# Antibody Fv variants against a Mesorhizobium transposase

The target was a transposase from Mesorhizobium.

Target sequence: MAHLQRENDEEFERSGADVEPRIEVVEACGEWFVRVVGDDQQDSRQFELESIALAYAEGQRRRLKLANIVRL

Starting Fv: VH: EVQLVESGAEVKKPGSSVKVSCKASGDVSSNLNLSWVRQAPGQGLEWMGGILVVMDIPNYAQKFQGRVTITADESTSTAYMELSSLRSEDTAVYYCARAGRMDYGGSPNRAAMDVWGQGTTVTVSS VL: QSALTQPASVSGSLGQSVTISCTGSSSYDISNYAVSWYQQHPGKAPNLMIYDSNRQSGVSNRFSGSKSGNTASLTISGLQAEDEADYYCSSWLRNMRFVFGGGTKLTVL

Predicted starting complex, target first:
């Protein structure tokens, strides 16, 4: 299967804050938050259910070709 | 145990801004959620907004949207509340409080303000 | 213009019981949300007493909380002088938002 874009497939070193790409998941007060770091966007999304948050996080992990999701 | 310490009292002119800090110390969790609650003299408590510190995700009460900015520094477990375009009716004590998860019961909304700062008095006078 | 409605004041005699109500509106229906209760003495920060029907550690069992439909109640039995304070209800609404009642001044006679 062909990967999305060469930029996303081959290199995670980007001008956006020079951070390691990662996906962070945290629970706060019964709500779930997923943040995608290092993709030149500071995109955080809120979910009411853990299962939905983790599914979203897994989709982002696969898209960015990362080994892990970081649980905070 | 967690403690919240706020910055010192402020005296401001109408039209200026104030920035109040709230530092959490002790057994601080990675999911620290801090709120700002104000109380004008002789009046009730009024929630202004809050922030999930680790992800820098603020949320604001409608009344303050556009005048309040809440930010955080995760490395120091500190939140900041800045209120702009001050008016005399903004004279109040400004509390920070932790929205702590309550581990009891099966309620879907499991939060209450279980730790409070000492309050910061802000006086706006001409 | 509180999102939750509380009586402005209530009073009771030493040793008696009082109940403070907290009612939501069509815009702030608390029937499916936990309600917390805070006690505030003059010059002090508020102090969490009750979350839903659960007392915080160290809070006397004279304090109890309940909810029926869109109305929550704080009941204080065996009134003591130190119970004279302001009492606030609060509820956490989705998206990490909180609302407070207008507060109730309890006078112990």
């Amino acid at each position: 299967m062909a990967h999305l874009q060469r930029e996303n497939d081959e290199e995670f070193e980007r001008s956006g804050a020079d951070v390691e790409p990662r996906i962070e998941v945290v629970e706060a007060c019964g709500e779930w938050f997923v943040r995608v770091v290092g993709d030149d966007q500071q995109d955080s999304r809120q979910f009411e259910l853990e299962s939905i948050a983790l599914a979203y996080a897994e989709g982002q992990r696969r898209r960015l070709k990362l080994a892990n999701i970081v649980r905070l | 145990e967690v403690q919240l310490v706020e910055s010192g009292a402020e005296v401001k002119k109408p039209g200026s801004s104030v920035k109040v800090s709230c530092k959490a110390s002790g057994d601080v969790s990675s999911n620290l959620n801090l709120s700002w609650v104000r109380q004008a003299p002789g009046q009730g408590l009024e929630w202004m907004g809050g922030i999930l510190v680790v992800m820098d995700i603020p949320n604001y009460a409608q009344k303050f949207q556009g005048r309040v900015t809440i930010t955080a520094d995760e490395s120091t477990s500190t939140a900041y509340m800045e209120l702009s375009s001050l008016r005399s009716e903004d004279t109040a004590v400004y509390y920070c409080a932790r929205a702590g998860r309550m581990d009891y019961g099966g309620s879907p909304n499991r939060a209450a303000m279980d730790v409070w700062g000492q309050g910061t008095t802000v006086t706006v006078s001409s | 213009q509180s999102a939750l409605t509380q009586p402005a004041s209530v009073s009771g005699s030493l040793g008696q019981s009082v109940t403070i109500s907290c009612t939501g509106s069509s815009s702030y229906d608390i029937s499916n949300y936990a309600v917390s209760w805070y006690q505030q003495h003059p010059g002090k920060a508020p102090n969490l007493m009750i979350y839903d029907s659960n007392r915080q550690s160290g809070v006397s069992n004279r304090f109890s909380g309940s909810k029926s439909g869109n109305t929550a109640s704080l009941t204080i039995s065996g009134l003591q002088a130190e119970d004279e304070a302001d009492y606030y209800c609060s509820s956490w609404l989705r998206n990490m938002r909180f609302v407070f009642g207008g507060g109730t001044k309890l006078t112990v006679l």

All structures and binding outcomes came from computed predictions, and none was measured.

## The loops facing target Ala28, Glu31 and Phe33

In step 1, with N95H applied to the binder's light chain (LC; each chain is numbered sequentially), predicted binding was roughly maintained. LC Asn95 hydrogen-bonded to target Glu31 through its backbone, and histidine did the same, which probably explains why the side chain mattered little. The starting design remained the current lead.

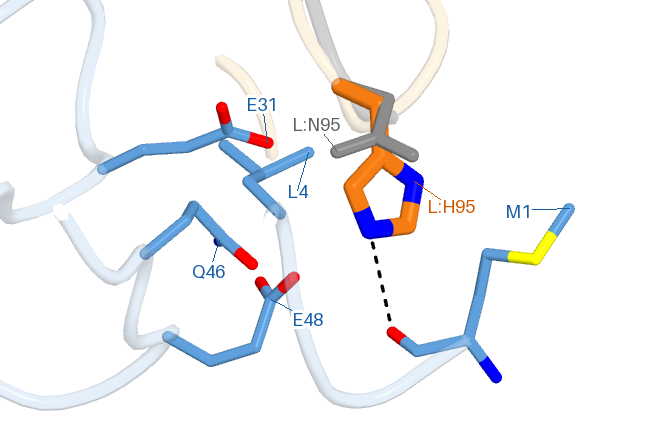
LC N95H, with the old side chain in gray laid onto the new pose, the new one in orange, and target Met1, Leu4, Glu31, Gln46 and Glu48 in blue. In every panel, a dashed line is a polar contact in that particular model; the text counts only contacts that most of the models share.

In step 2, the LC M96N variant's modelled affinity was lower than that of the current lead. LC Met96 had rested against target Phe33 and made a backbone hydrogen bond to target Glu31. The variant could not be placed reliably, but a shorter, polar asparagine is plausibly a poor partner for an aromatic ring.

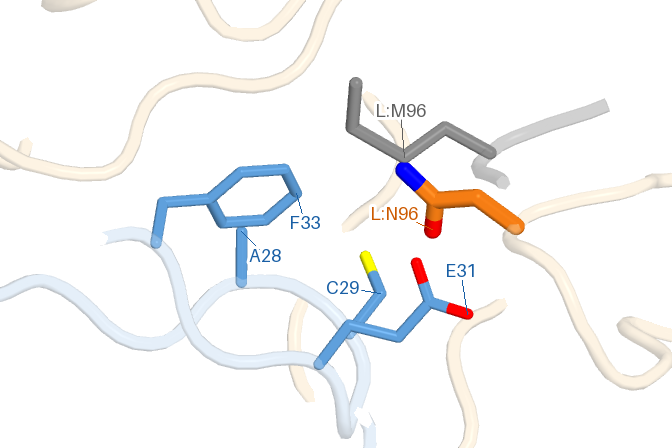
LC M96N with target Ala28, Cys29, Glu31 and Phe33.

The heavy-chain (HC) mutation L52R, in step 3, was expected to weaken binding greatly. HC Leu52 had lain against target Ala28 and Phe33, whereas arginine yielded no dependable structure. A long, charged side chain would likely be costly to bury on this nonpolar patch.

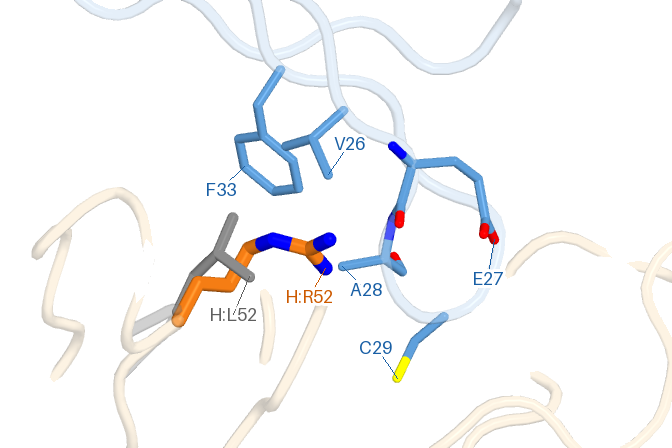
HC L52R, laid onto the earlier pose, with target Val26, Glu27, Ala28, Cys29 and Phe33.

With HC N31H applied in step 4, computed binding was reduced. HC Asn31 had hydrogen-bonded to the backbone of target Glu27 and contacted the adjacent Ala28. The new pose was uncertain, although the bulkier ring may have been unable to reproduce the amide's bonding geometry.

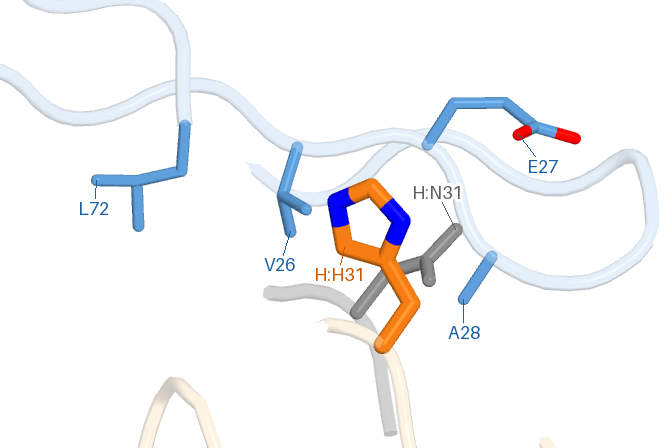
HC N31H with target Val26, Glu27, Ala28 and Leu72.

In step 5, the predicted affinity of HC L52W fell below that of the current lead. No trustworthy model showed what replaced leucine's contacts with target Ala28 and Phe33. Since tryptophan is also hydrophobic, the result suggested that size and shape mattered here too.

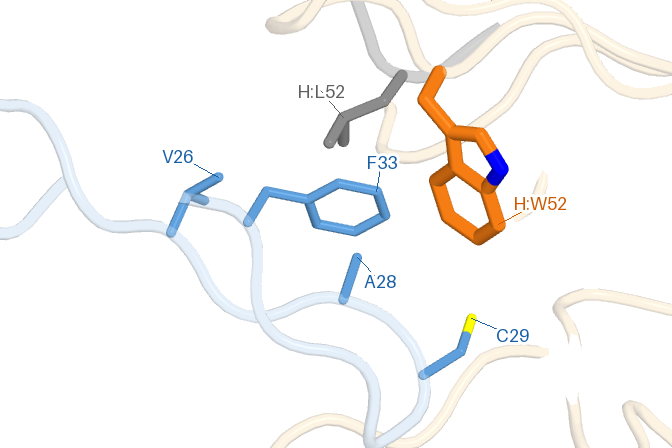
HC L52W with target Val26, Ala28, Cys29 and Phe33.

## The target's strands and Cys29 loop

Step 6 combined HC M55F with LC W92Y and was expected to leave binding about unchanged. HC Phe55 kept methionine's contacts with target Glu24, Val26, Phe33 and Arg35, gave up Val25 and Val34, and reached Leu72. LC Tyr92 covered target Cys29 and Glu31 as tryptophan had, adding a hydrogen bond to the latter.

Elsewhere, HC Leu52 lost target Ala28, HC Ile57 lost target Phe33, and LC Met96 lost its backbone bond to target Glu31. Gains and losses may have cancelled, and the pair was not carried forward.

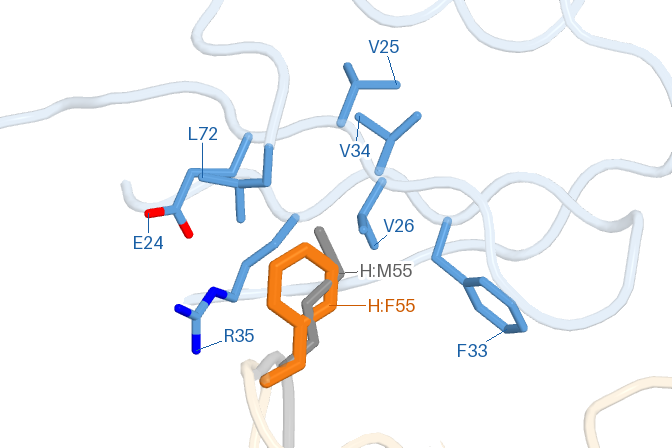
HC M55F with target Glu24, Val25, Val26, Phe33, Val34, Arg35 and Leu72.

With HC L52V in step 7, modelled binding was reduced. The variant's placement was unresolved, but valine is shorter than leucine and branches nearer the backbone, so it may have fallen short of target Ala28 and Phe33.

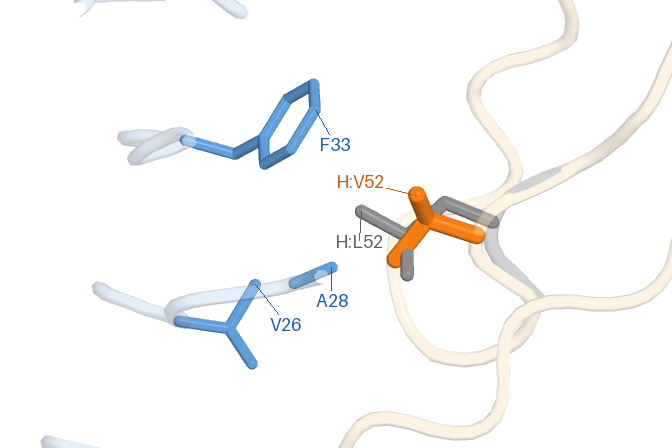
HC L52V with target Val26, Ala28 and Phe33.

In step 8, the variant bearing HC I57L and HC A99S had about the same predicted affinity as the current lead. HC Leu57 met target Phe33 and Ser44 just as isoleucine had, and HC Ser99, like alanine, only grazed target Cys29. These conservative mutations were not retained.

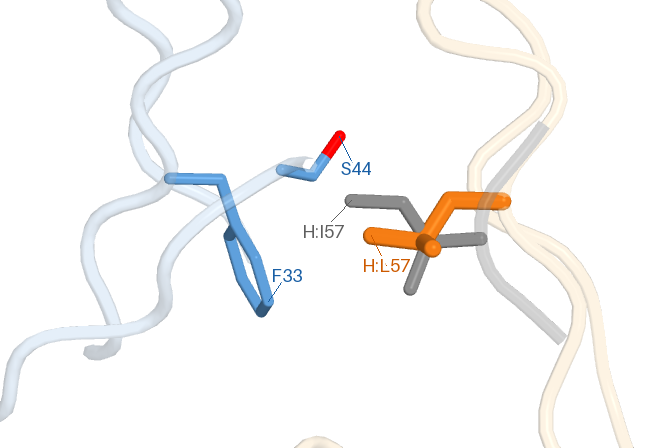
HC I57L with target Phe33 and Ser44.

HC L52G, in step 9, was expected to weaken binding sharply. No reliable pose emerged, but glycine has no side chain to set against target Ala28 and Phe33 and may also have loosened the loop. Together with the arginine, tryptophan and valine variants, this pointed to a nonpolar site sized for leucine.

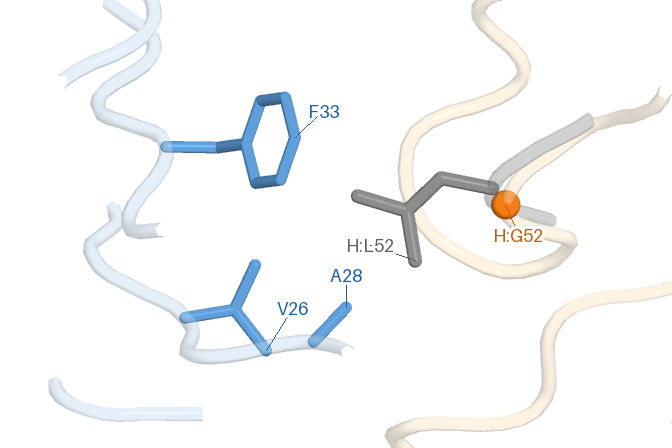
HC L52G, laid onto the earlier pose, with target Val26, Ala28 and Phe33.

## The CDR3 loops of both chains

With LC W92Y applied alone in step 10, predicted binding was enhanced. Tyrosine preserved tryptophan's packing against target Cys29 and Glu31 and added a hydrogen bond to Glu31, whose carboxylate is a natural partner for a phenolic hydroxyl. That gain apparently outweighed the loss of the LC Met96 backbone bond to the same residue. This variant became the current lead.

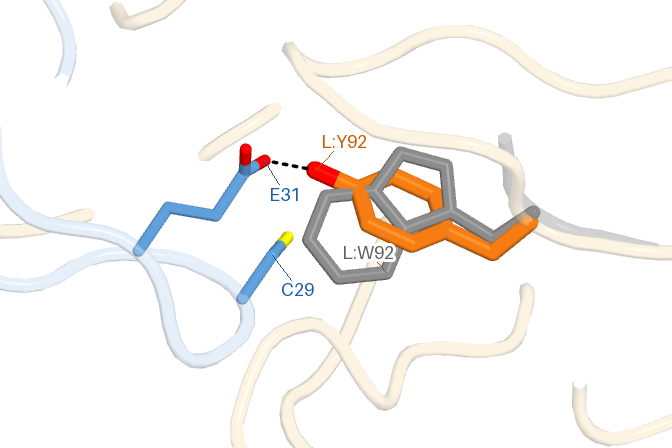
LC W92Y, with the old binder laid onto the new pose, beside target Cys29 and Glu31.

In step 11, the HC R101Q variant's computed affinity roughly matched that of the current lead. Glutamine kept arginine's contacts with target Cys29 and Gly30 but lost the packing and salt bridge with Glu27. HC Tyr104 now contacted and hydrogen-bonded to that glutamate, possibly compensating. Arginine was retained.

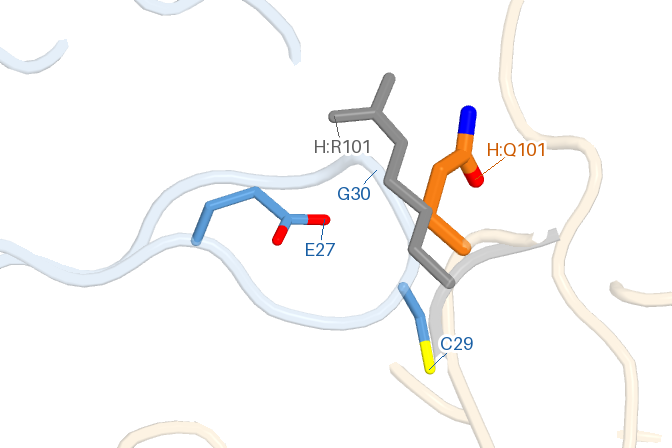
HC R101Q with target Glu27, Cys29 and Gly30.

Step 12 paired HC G100Q with HC P108G and was expected to strengthen binding. HC Gly100 had made no consistent contact, and glutamine merely brushed target Cys29, while HC position 108 stayed in marginal contact with target Gly30. These contacts did not explain the gain. Altered CDR-H3 flexibility was one possibility, but neither mutation could be credited separately. Both entered the current lead.

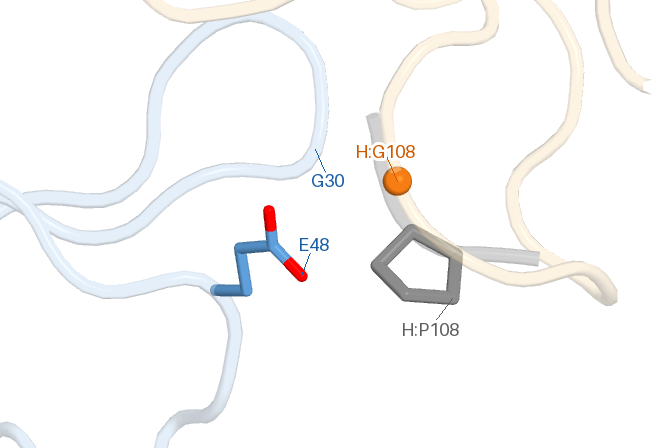
HC P108G with target Gly30 and Glu48.

## CDR-H2 and neighbouring CDR-L3

With HC P58A applied in step 13, modelled binding was enhanced. Neither proline nor alanine held a stable contact with the target. Elsewhere, HC Asn109 gained contact with target Glu31 and LC Asn95 with target Gln46, while LC Arg94 stopped packing against target Glu48. Releasing proline's backbone constraint may have let the interface settle differently. The mutation was carried forward.

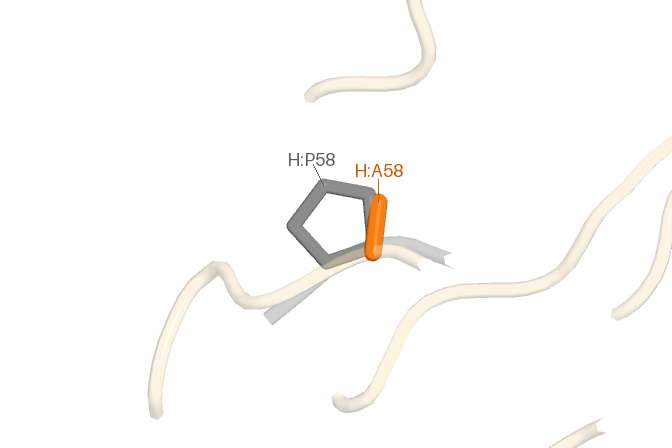
HC P58A, with no target residue near enough to be drawn.

In step 14, the predicted affinity of HC M55F was higher than that of the current lead. Phenylalanine retained contacts with target Glu24, Val26, Phe33, Val34 and Arg35 and exchanged Val25 for Leu72. A backbone hydrogen bond to target Arg35 passed from HC position 55 to HC Val54.

The broad, rigid ring probably covered this strand surface better than methionine. Because the mutation had brought no net gain alongside LC W92Y in step 6, its benefit seemed to depend on the surrounding sequence. It joined the current lead.

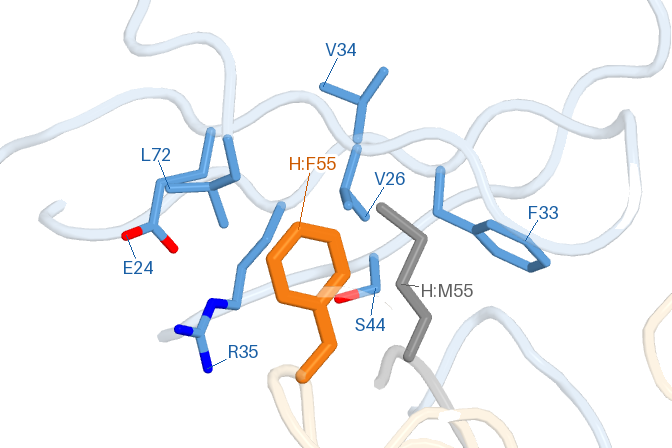
HC M55F with target Glu24, Val26, Phe33, Val34, Arg35, Ser44 and Leu72.

With HC N59I and LC M96V applied together in step 15, computed binding was greatly reduced. HC Asn59 had made no lasting target contact, whereas LC Met96 had leaned on target Phe33. Valine may have been too short to reach that ring, but the pose was uncertain and either mutation could have been responsible.

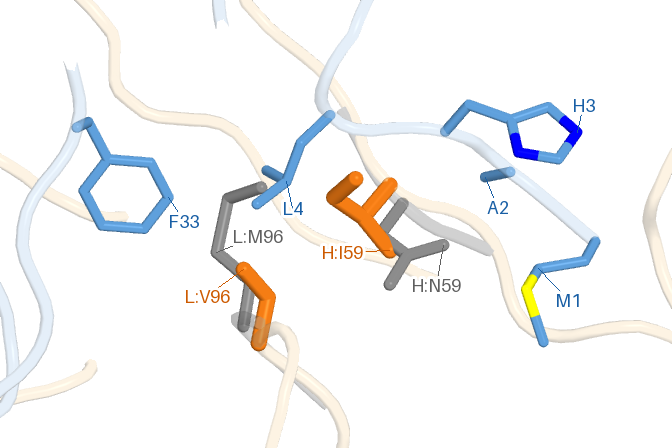
LC M96V and HC N59I, laid onto the earlier pose, with target Met1, Ala2, His3, Leu4 and Phe33.

In step 16, the HC D56W variant's modelled affinity was far below that of the current lead. Neither residue engaged the target consistently, yet LC Met96 lost its contact with target Phe33. The cause was unclear, although replacing a small acid with a bulky aromatic may have disturbed CDR-H2 and its surroundings.

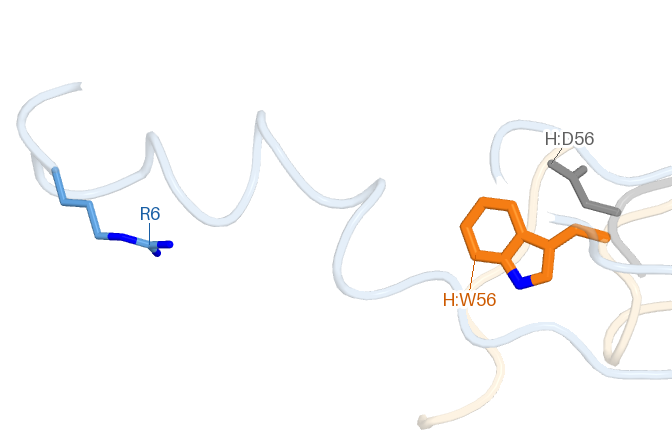
HC D56W with target Arg6.

HC F55P, in step 17, was expected to weaken binding severely. Proline still touched target Glu24, Val26, Arg35 and Leu72 and took over the backbone bond to Arg35 from HC Val54, but it no longer reached target Phe33 or Val34. HC Asn33 and LC Tyr92 also lost target Cys29. New contacts from HC Leu52 to target Ala28 and from HC Ile57 to target Arg35 apparently could not offset these losses.

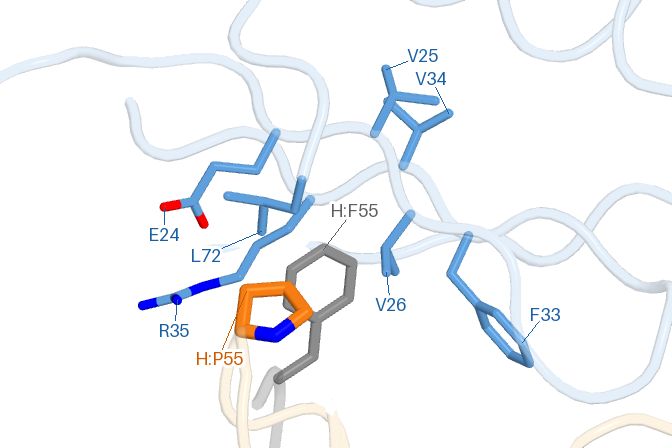
HC F55P with target Glu24, Val25, Val26, Phe33, Val34, Arg35 and Leu72.

With HC A58D and LC R94K applied in step 18, predicted binding was reduced. LC Lys94 preserved arginine's salt bridge to target Glu48. HC Asp58 lacked the faint contact that alanine made with target Leu4 in the current lead, and LC Met96 again separated from target Phe33. That separation may have contributed, but it could not be assigned to either mutation.

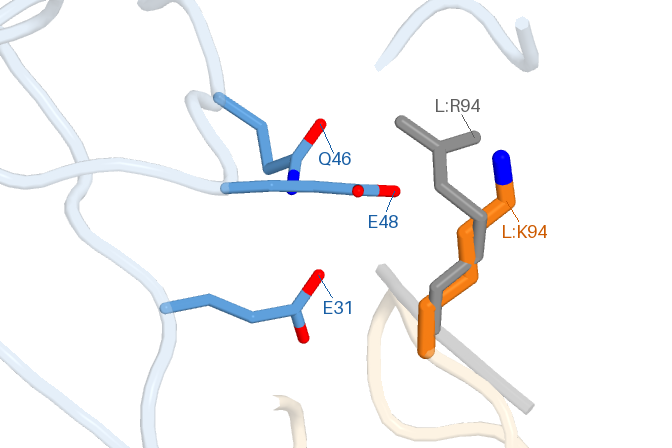
LC R94K with target Glu31, Gln46 and Glu48.

## The interface as a whole

The best design was the step 14 variant, carrying HC M55F, P58A, G100Q and P108G with LC W92Y. Its interface was modelled with confidence, and its predicted binding was far stronger than that of the starting design.

Final Fv: VH: EVQLVESGAEVKKPGSSVKVSCKASGDVSSNLNLSWVRQAPGQGLEWMGGILVVFDIANYAQKFQGRVTITADESTSTAYMELSSLRSEDTAVYYCARAQRMDYGGSGNRAAMDVWGQGTTVTVSS VL: QSALTQPASVSGSLGQSVTISCTGSSSYDISNYAVSWYQQHPGKAPNLMIYDSNRQSGVSNRFSGSKSGNTASLTISGLQAEDEADYYCSSYLRNMRFVFGGGTKLTVL

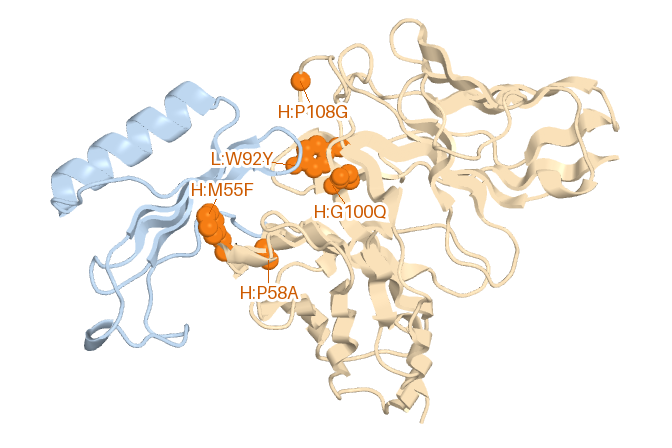
The final complex, with the target in pale blue, the binder in pale orange and side chains that differ from the start as orange spheres.

The predictions favored a hydrophobic cluster around target Phe33: leucine at HC 52, phenylalanine at HC 55, isoleucine or probably leucine at HC 57, and methionine at LC 96. Around it they favored polar partners, namely HC Asn31 for the backbone of target Glu27 and LC Tyr92 for target Glu31. HC Arg101 and LC Arg94 paired with target Glu27 and Glu48, respectively, although glutamine served about equally well at HC 101. Away from the main contacts, they preferred HC Ala58 to proline and favored HC Gln100 together with HC Gly108.

They disfavored charged, oversized or shortened side chains at HC 52, histidine at HC 31, proline at HC 55, tryptophan at HC 56 and asparagine at LC 96. Above all, the predictions favored keeping target Phe33 covered by well-fitted nonpolar side chains.